# Mutating a helical minibinder against a peptidase S11 domain

A protein surface that mixes aromatic rings with amides, hydroxyls and charges poses a double problem. A binder has to cover the greasy parts while offering hydrogen-bond partners to the polar groups it takes away from water. The surface here belonged to a peptidase S11 D-alanyl-D-alanine carboxypeptidase A N-terminal domain-containing protein from the Parcubacteria group. All structures and binding effects below were predicted by a model, and none is an experimental result.

Target sequence: MILTAGFFVYLGWIFIFSQNEKIRQVSLFGPSGQAEKTAKITEKENEETFGSENIKLEAKAAYVFDVLKNQPLFELNPDVQLPLASVTKIMTALVATENLPSYILVTIPQEAILQEGDDGFLSGEQWPIADLVDAMLVSSSNDAAFSLAFEYDKNFNGNFVSLMNQRAQDLQLVQTYFLNPTGLDFSKNTAGAYGSAKDIANLLLYILKNRFSLMEATRFDEIEINQRKFKNTDYLVNDLAGFMAGKTGYSDLAGGNLAIVLDKGYGHPIIIVVLGSNFEGRFRDAKNLYEAVIARKIDL

Starting binder, 69 residues: IQILQQILIPLAYRLEKVDVADARASSDDDDDDDDDDDDRARRQKIKKILIAQLDIVTEIIQALQDAQQ

Predicted complex (target, then binder):
Amino acid sequence: MILTAGFFVYLGWIFIFSQNEKIRQVSLFGPSGQAEKTAKITEKENEETFGSENIKLEAKAAYVFDVLKNQPLFELNPDVQLPLASVTKIMTALVATENLPSYILVTIPQEAILQEGDDGFLSGEQWPIADLVDAMLVSSSNDAAFSLAFEYDKNFNGNFVSLMNQRAQDLQLVQTYFLNPTGLDFSKNTAGAYGSAKDIANLLLYILKNRFSLMEATRFDEIEINQRKFKNTDYLVNDLAGFMAGKTGYSDLAGGNLAIVLDKGYGHPIIIVVLGSNFEGRFRDAKNLYEAVIARKIDL
Amino acid sequence: IQILQQILIPLAYRLEKVDVADARASSDDDDDDDDDDDDRARRQKIKKILIAQLDIVTEIIQALQDAQQ
Repeated sequence: MILTAGFFVYLGWIFIFSQNEKIRQVSLFGPSGQAEKTAKITEKENEETFGSENIKLEAKAAYVFDVLKNQPLFELNPDVQLPLASVTKIMTALVATENLPSYILVTIPQEAILQEGDDGFLSGEQWPIADLVDAMLVSSSNDAAFSLAFEYDKNFNGNFVSLMNQRAQDLQLVQTYFLNPTGLDFSKNTAGAYGSAKDIANLLLYILKNRFSLMEATRFDEIEINQRKFKNTDYLVNDLAGFMAGKTGYSDLAGGNLAIVLDKGYGHPIIIVVLGSNFEGRFRDAKNLYEAVIARKIDL
Repeated sequence: IQILQQILIPLAYRLEKVDVADARASSDDDDDDDDDDDDRARRQKIKKILIAQLDIVTEIIQALQDAQQ
């Protein structure tokens, strides 16, 4: 019963989430308003929000979510719609794997090779969906994202972007919509996708609970598929202990985006989303937020 | 604002179809298709119109979001 052992571990995770809701702790920061200000990134309790007062972020929006406690730890503009850039590819991966038969090979179309950001794919190559998704998420390949959507649109007579938007609606990502499968800007004024930091965290939460194998490759600095190497665009993979999964994004309209999942220890996932930073600032912002989460835990 | 976002999605879809048609027409190996200059010019005109429509709707959405602060 080896496969059923894996199923039991998954159900144990769901059960742990239920128990955390029952053991909600009330944290009273007594009459000391100053202590509450100095603990700006602690758990959200008693309706107080720890904004950016003691943590300077370069990002326009950020969201930190404690998966076991099922509550946010930090919010900055959590519902503001911002350009997603390649963070879009998280939804592309989910929709592709849900709507394409897992046994098919995706052919790289000639149209994908003419897209921006040549990733070394050749027209006519055939890739299993899972491998192409791994390449897409680790290296942020636009050709891979386009190829997955093109396969659905052409060979299943469909509309992949319509599926992306239906899936956002199904997941109640009410501040999030997609215009293409890559997140590439259409112009200097229109991004390929828009969404909120909270919505992207909720998308990651769904994947963590229901589809985590989808993003497992993103924890590695580099992966190799068919003797080809794909370098992870996420520098934090080697810098942050407990790194589980992530996706970077960058464009002129978006600035620097980052969505990551980290285990802060003993099976305790934390989701961090940063939107509208700059190229290196997305990594600084996420690192600063995570270090603040860890320091709070150590102080207990 | 959601109604305006719903207008963006079909505009983006139409633009993608034009870009796919352009990608096939500009291929170095489409040698027996003369895809005449009138067809290329028409696709470029349509593309410019679609981008302008996307940008106008995007600007309206952003202005409405800014007004809600």

The binder's first helix lay across target Tyr177, Leu179 and Phe186 and reached Gln110 and Glu111. Its second helix met the target loop bearing Ser187, Asn189 and Thr190. Each candidate was made by mutating the running best, initially the starting binder, and was compared with it.

## Ile3→Ala and Gln53→Leu

Ile3→Ala with Gln53→Leu gave a better predicted binder, which became the running best. Neither position, in the first and second helix respectively, kept contact with the target before or after. Binder Arg24 was no longer near the like charge of target Lys154, which may have eased repulsion, but direct contacts did not explain the gain.

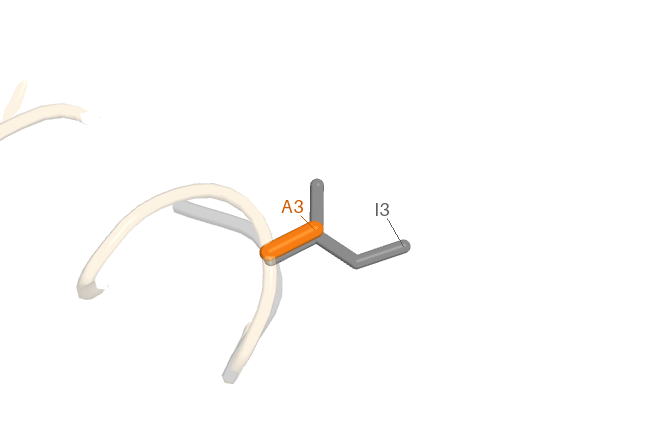
Ile3→Ala, with no target residue near enough to draw; close-ups show old side chains in gray, new ones in orange and target residues in blue. Only one of the repeated predictions is pictured each time, with dashes for its possible hydrogen bonds; the description keeps to bonds found in a majority of the models.

## Ser26→Lys and Leu50→Phe

With Ser26→Lys and Leu50→Phe, the modelled interface deteriorated. Position 26 in the first helix only grazed target Leu114 as either residue, and position 50 in the second stayed off the target. The binder settled differently, for no reason evident in these contacts.

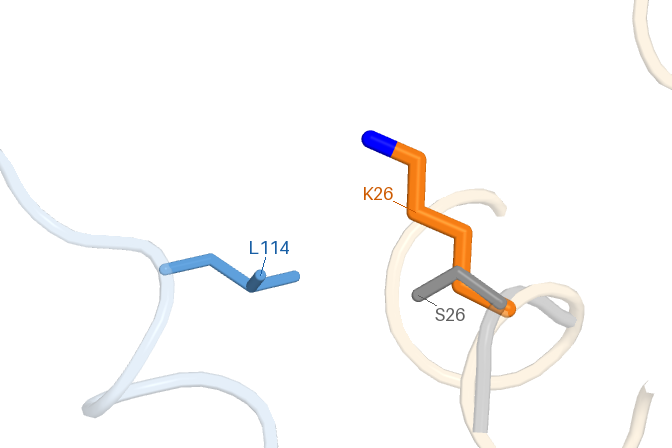
Ser26→Lys beside target Leu114, with the old binder overlaid on the new pose.

## Leu15→Met and Asp55→Tyr

The candidate carrying Leu15→Met and Asp55→Tyr was far less likely to bind, by the model, and could not be placed reliably. Leu15 had rested against target Phe186, while Asp55 had hydrogen-bonded to target Ser187 and Thr190. A bulky ring would plausibly fit poorly where a short carboxylate had met those hydroxyl-bearing residues, although the methionine may also have contributed.

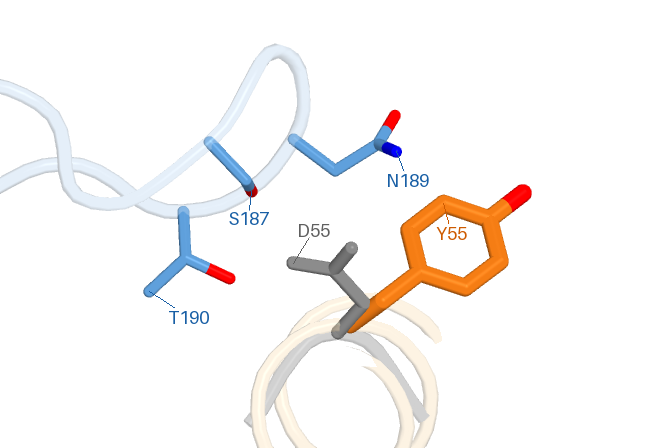
Asp55→Tyr overlaid on the earlier pose, with target Ser187, Asn189 and Thr190.

## Leu8→Gln, Glu16→Thr and Val20→Ile

Leu8→Gln, Glu16→Thr and Val20→Ile, all in the first helix, improved the modelled interface and were carried forward. Gln8 preserved leucine's packing against target Tyr177 and Leu179 and added a hydrogen bond to the tyrosine. Val20 had only brushed target Glu111 and Phe146, whereas the larger Ile20 sat against both and reached Phe150.

Position 16 remained marginal, moving from target Phe146 toward Phe186, and binder Asp55 gained a hydrogen bond to target Asn189. Added polar pairing and fuller coverage of the rings could both have helped, but no mutation was tested alone.

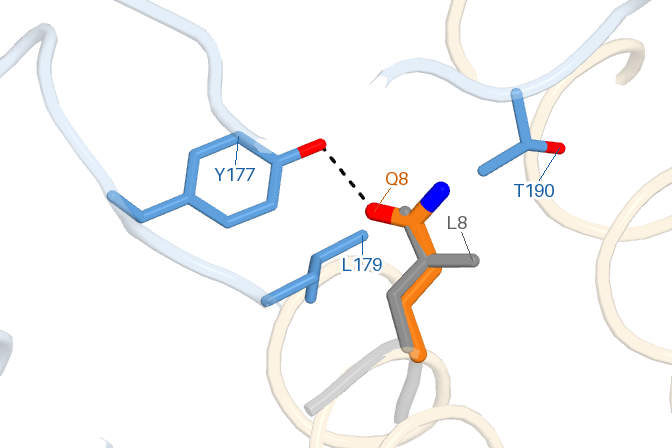
Leu8→Gln with target Tyr177, Leu179 and Thr190, with the old binder overlaid on the new pose.

## Thr58→Leu, Gln62→His and Leu64→Ile

In the second helix, Thr58→Leu, Gln62→His and Leu64→Ile produced a poorer predicted binder. Leu58 touched target Thr190 and Tyr194 but lacked the hydroxyl for threonine's hydrogen bond to Thr190. The binder moved, and its Leu54 also left that target residue. Position 62 made only glancing contact and position 64 none that lasted. The new packing may not have repaid the lost bond.

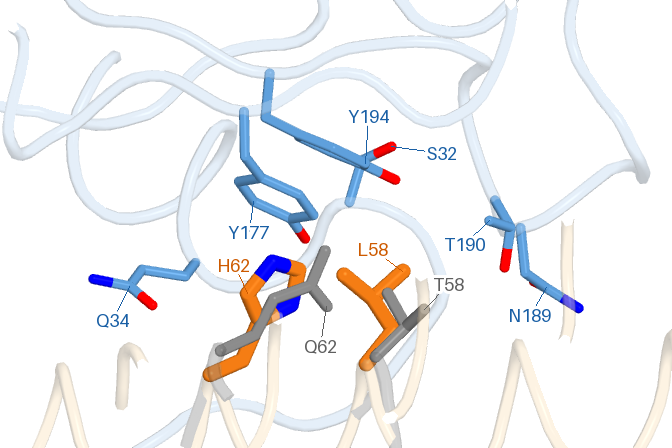
Thr58→Leu and Gln62→His near target Gln34, Asn189, Thr190 and Tyr194, with the old binder overlaid on the new pose.

## Arg14→Glu and Lys45→Arg

Arg14→Glu and Lys45→Arg left predicted binding about the same, so the running best stood. Neither helical position engaged the target before or after, which may be why even a charge reversal was tolerated.

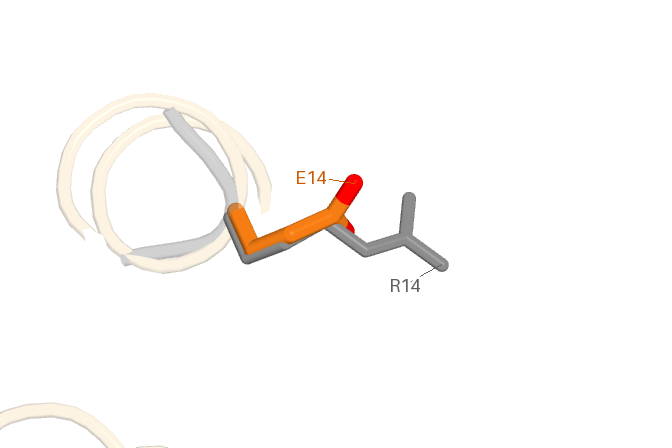
Arg14→Glu, with no target residue near enough to draw.

## Leu15→Arg and Ser27→Asn

After Leu15→Arg and Ser27→Asn, the candidate was a far poorer predicted binder, with no dependable placement on the target. Leu15 had covered target Phe186, and Ser27 had hydrogen-bonded to target Gln110. A long, charged arginine was plausibly a poor substitute for compact hydrocarbon. Both replacements of Leu15 had now accompanied large losses, though always alongside another mutation.

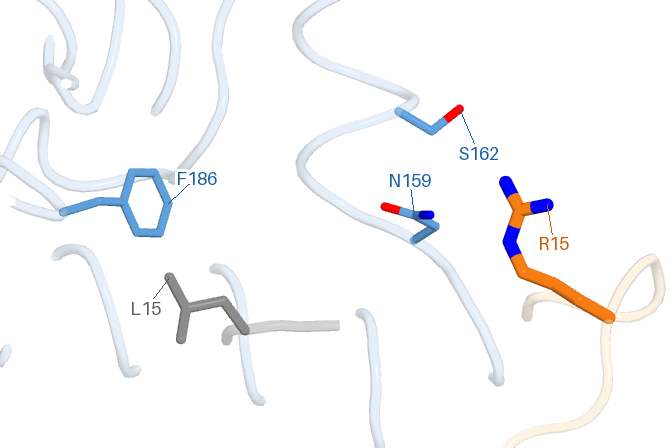
Leu15→Arg overlaid on the earlier pose, with target Asn159, Ser162 and Phe186.

## Gln5→Met, Gln8→Arg and Leu64→Ile

The modelled interface deteriorated sharply with Gln5→Met, Gln8→Arg and Leu64→Ile. Met5 still lay against target Tyr177 and Gln81, but glutamine's hydrogen bond to Gln81 was gone, as was the one from binder Gln65. Arg8 kept the contacts of Gln8 and added a hydrogen bond to target Tyr194, while position 64 stayed uninvolved. Leaving the Gln81 amide without these partners may have outweighed the new bond.

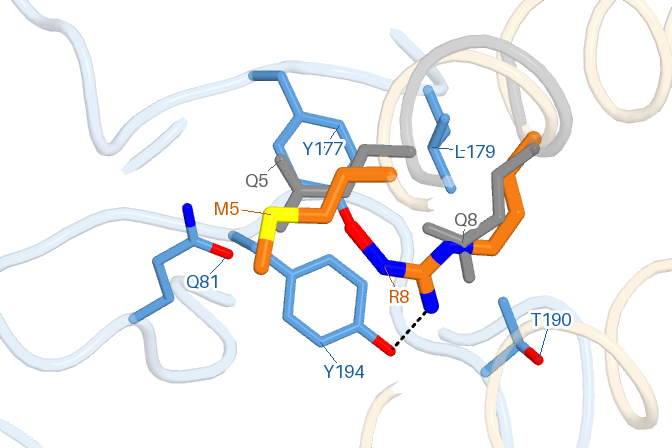
Gln8→Arg and Gln5→Met with target Gln81, Tyr177, Leu179 and Tyr194, with the old binder overlaid on the new pose.

## Ile9→Ala, Arg24→Phe and Leu64→Val

Ile9→Ala, Arg24→Phe and Leu64→Val made the candidate much less likely to bind, by the model. Ala9 scarcely reached target Leu179, which isoleucine had covered. Phe24 still touched target Glu111 but, being uncharged, could not keep arginine's salt bridge. Position 64 remained off the target, and the binder was repositioned. Either the lost packing or the lost charge pair could have been costly.

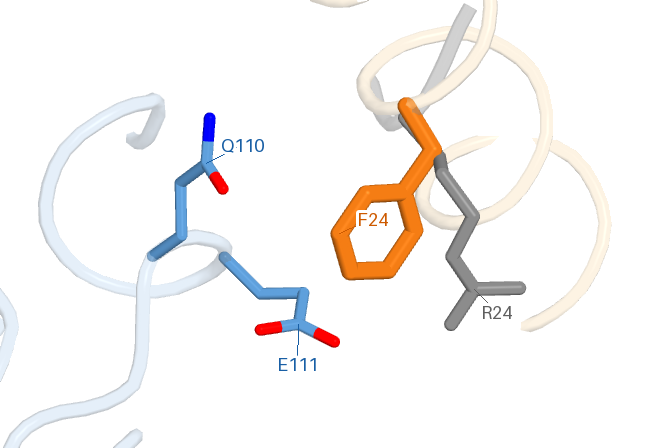
Arg24→Phe with target Gln110 and Glu111, with the old binder overlaid on the new pose.

## Thr16→Gln and Ser27→Ala

Thr16→Gln with Ser27→Ala was about as likely to bind, by the model, and was not kept. Position 16 traded a faint contact with target Phe186 for faint ones with Phe146 and Asp153. Ala27 stayed against target Gln110 without serine's hydrogen bond, and binder Ile9 slipped off target Leu179. Neither loss showed in the outcome.

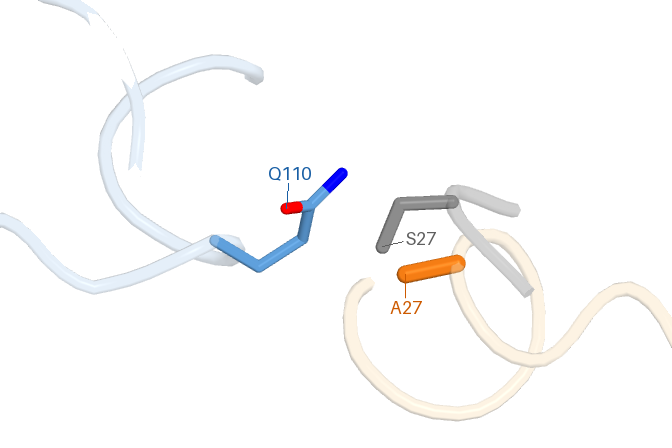
Ser27→Ala beside target Gln110.

## Pro10→Glu and Arg14→Glu

Pro10→Glu and Arg14→Glu yielded a better predicted binder, and both entered the running best. Neither position held a target contact before or after, but neighbouring Ile9 gained packing against target Tyr177. Proline lacks the backbone NH needed for helical hydrogen bonding, so replacing it may have regularized the first helix. The earlier neutral candidate containing Arg14→Glu fitted this reading without proving it.

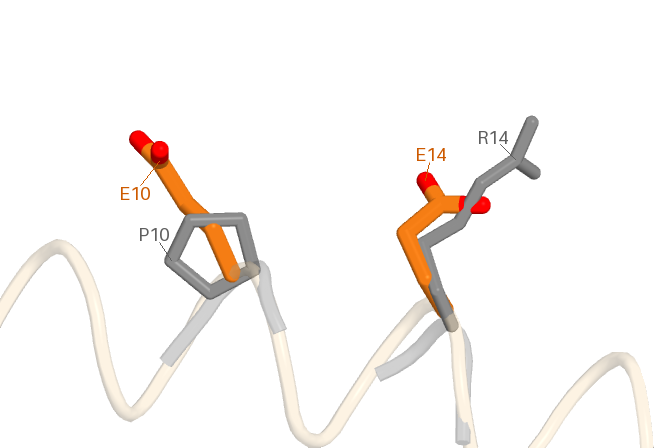
Pro10→Glu and Arg14→Glu, with no target residue near enough to draw.

## Tyr13→Asn, Asp55→Thr and Gln65→Ser

Combining Tyr13→Asn, Asp55→Thr and Gln65→Ser gave a poorer predicted binder. Asn13 hardly reached target Asn159, where tyrosine had rested. Thr55 hydrogen-bonded to target Ser187 and, through backbone, to Asn189, but lost aspartate's bond to Thr190. The shorter Ser65 let go of target Gln81.

As the binder moved, its Ala12 left target Phe186 and its Arg24 lost the salt bridge to target Glu111. New contacts with target Phe150, Asp153 and the Lys154 backbone apparently did not compensate.

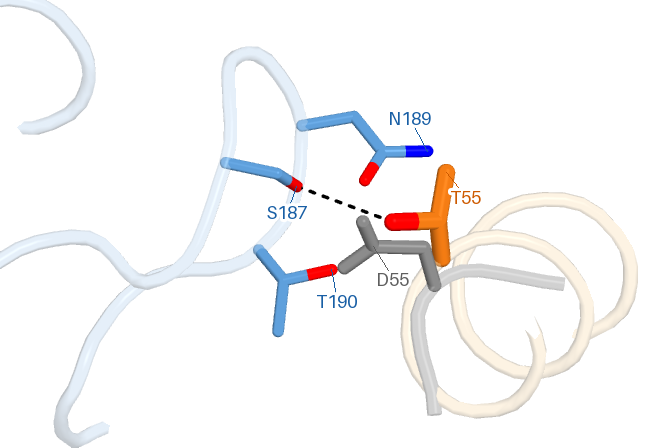
Asp55→Thr with target Ser187, Asn189 and Thr190, with the old binder overlaid on the new pose.

## Ser27→Ala and Asp29→Gly

With Ser27→Ala and Asp29→Gly, the modelled interface was neither better nor worse, and the running best remained. Alanine again replaced the hydrogen bond to target Gln110 with simple packing. Position 29, in the connecting loop, stayed clear of the target, although the binder's placement changed.

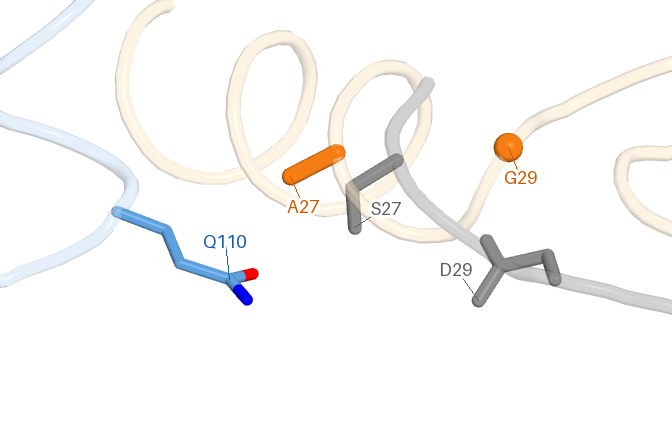
Ser27→Ala beside target Gln110, with the old binder overlaid on the new pose.

## Ile9→Phe and Ala12→Ile

Ile9→Phe and Ala12→Ile made a much poorer predicted binder. Phe9 retained target Leu179 but lost Tyr177, while Ile12 touched target Leu179 and Phe186 as alanine had. The binder was displaced, separating its Gln5, Tyr13 and Ile20 from target Gln81, Asn159 and Phe150, respectively. The extra bulk probably wedged the first helix out of a close fit.

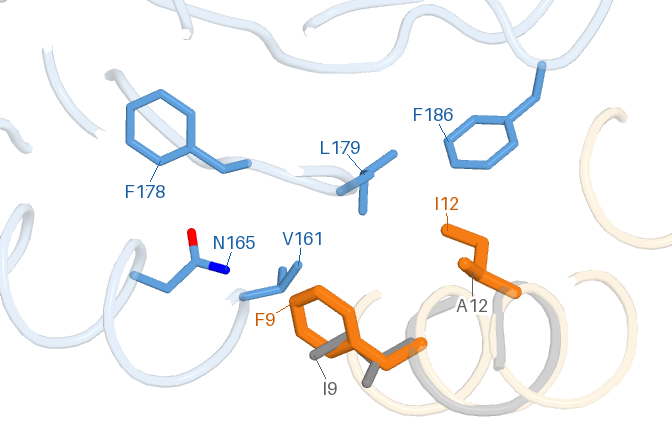
Ile9→Phe and Ala12→Ile near target Asn165, Leu179 and Phe186, with the old binder overlaid on the new pose.

## Ser26→Lys, Ser27→Ala and Ile60→Met

Ser26→Lys, Ser27→Ala and Ile60→Met made no appreciable difference to predicted binding and were set aside. Lys26 gained a glancing contact with target Leu114, and second-helix position 60 stayed off the target. Ala27 once more gave up the hydrogen bond to target Gln110, suggesting that this bond contributed little.

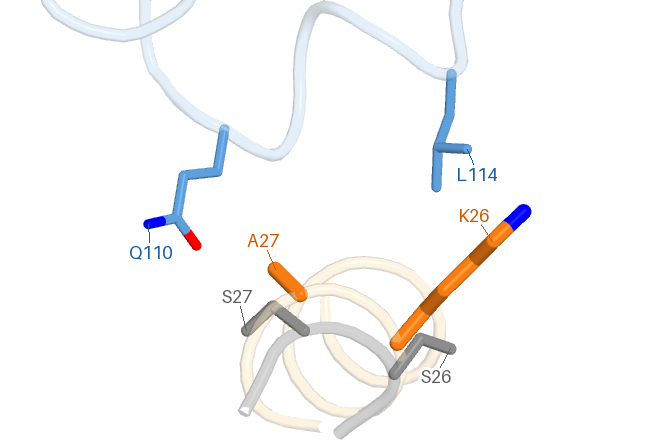
Ser27→Ala and Ser26→Lys with target Gln110 and Leu114.

## Ile7→Leu, Asp28→Asn and Ile46→Met

The candidate with Ile7→Leu, Asp28→Asn and Ile46→Met was a comparable predicted binder and was not retained. These conservative swaps, in the first helix, loop and second helix, neither made nor broke a lasting target contact.

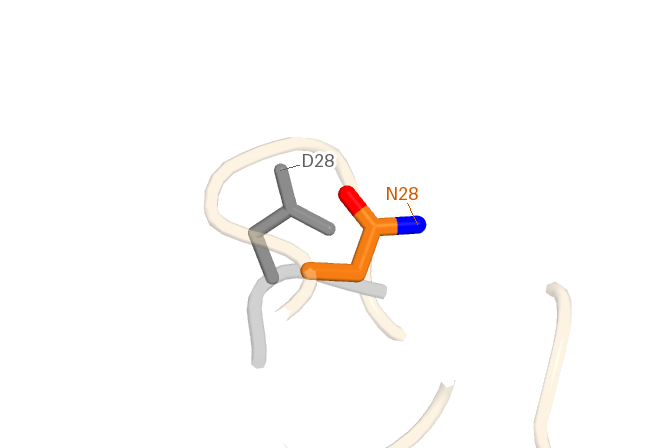
Asp28→Asn, with no target residue near enough to draw.

## Ser26→Lys, Ile46→Met and Leu50→Phe

Ser26→Lys, Ile46→Met and Leu50→Phe left the modelled interface about as good as before and were not adopted. The binder moved, but none of these positions held the target before or after. The mutations at 26 and 50 had been unfavorable together in an earlier background, a difference the contacts did not explain.

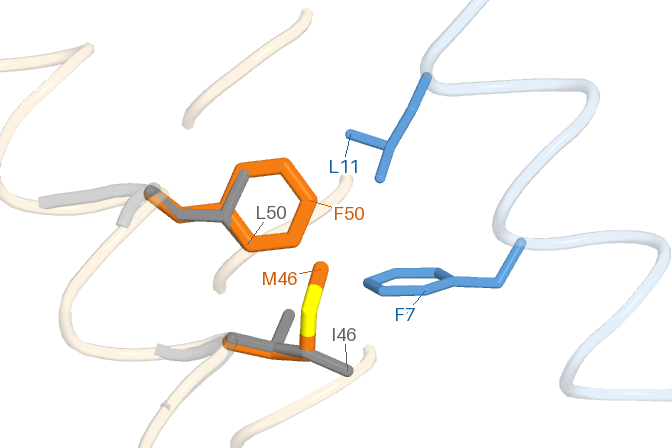
Leu50→Phe and Ile46→Met with target Phe7 and Leu11, with the old binder overlaid on the new pose.

## The resulting design

The overall best carried Ile3→Ala, Leu8→Gln, Pro10→Glu, Arg14→Glu, Glu16→Thr, Val20→Ile and Gln53→Leu. It was a far better predicted binder than the start, with a confidently modelled interface.

Final sequence: IQALQQIQIELAYELTKVDIADARASSDDDDDDDDDDDDRARRQKIKKILIALLDIVTEIIQALQDAQQ

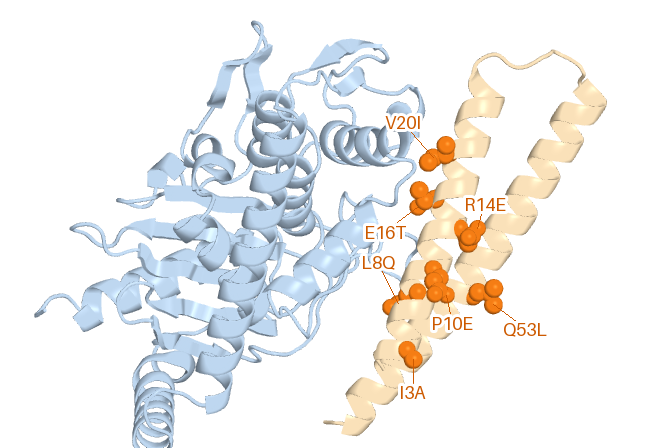
The final complex, with the target in pale blue, the binder in pale orange and side chains that differ from the start as orange spheres.

## What this target wants from a binder

The predictions favored closely fitted nonpolar side chains over the target's hydrophobic residues: Ile9 against Tyr177 and Leu179, a small Ala12 against Leu179 and Phe186, Leu15 and Leu54 against Phe186, and Ile20 against Phe146 and Phe150. Binder Tyr13 supplied a large ring against target Asn159.

Around this packing they favored matched polar groups. Binder Gln5 and Gln65 offered amides to target Gln81, and binder Gln8 offered one to target Tyr177. Asp55 hydrogen-bonded to target Ser187 and Thr190, Thr58 to target Thr190, and the positive Arg24 paired with target Glu111. Position 27 accepted serine or alanine, and a first helix free of proline appeared preferable.

Because mutations came in groups, these preferences remained inferences. The predictions argued against enlarging positions 9 and 12 together, shrinking Ile9, replacing Leu15 or Asp55, and trading the polar partners of target Gln81, Glu111 or Thr190 for hydrophobic bulk.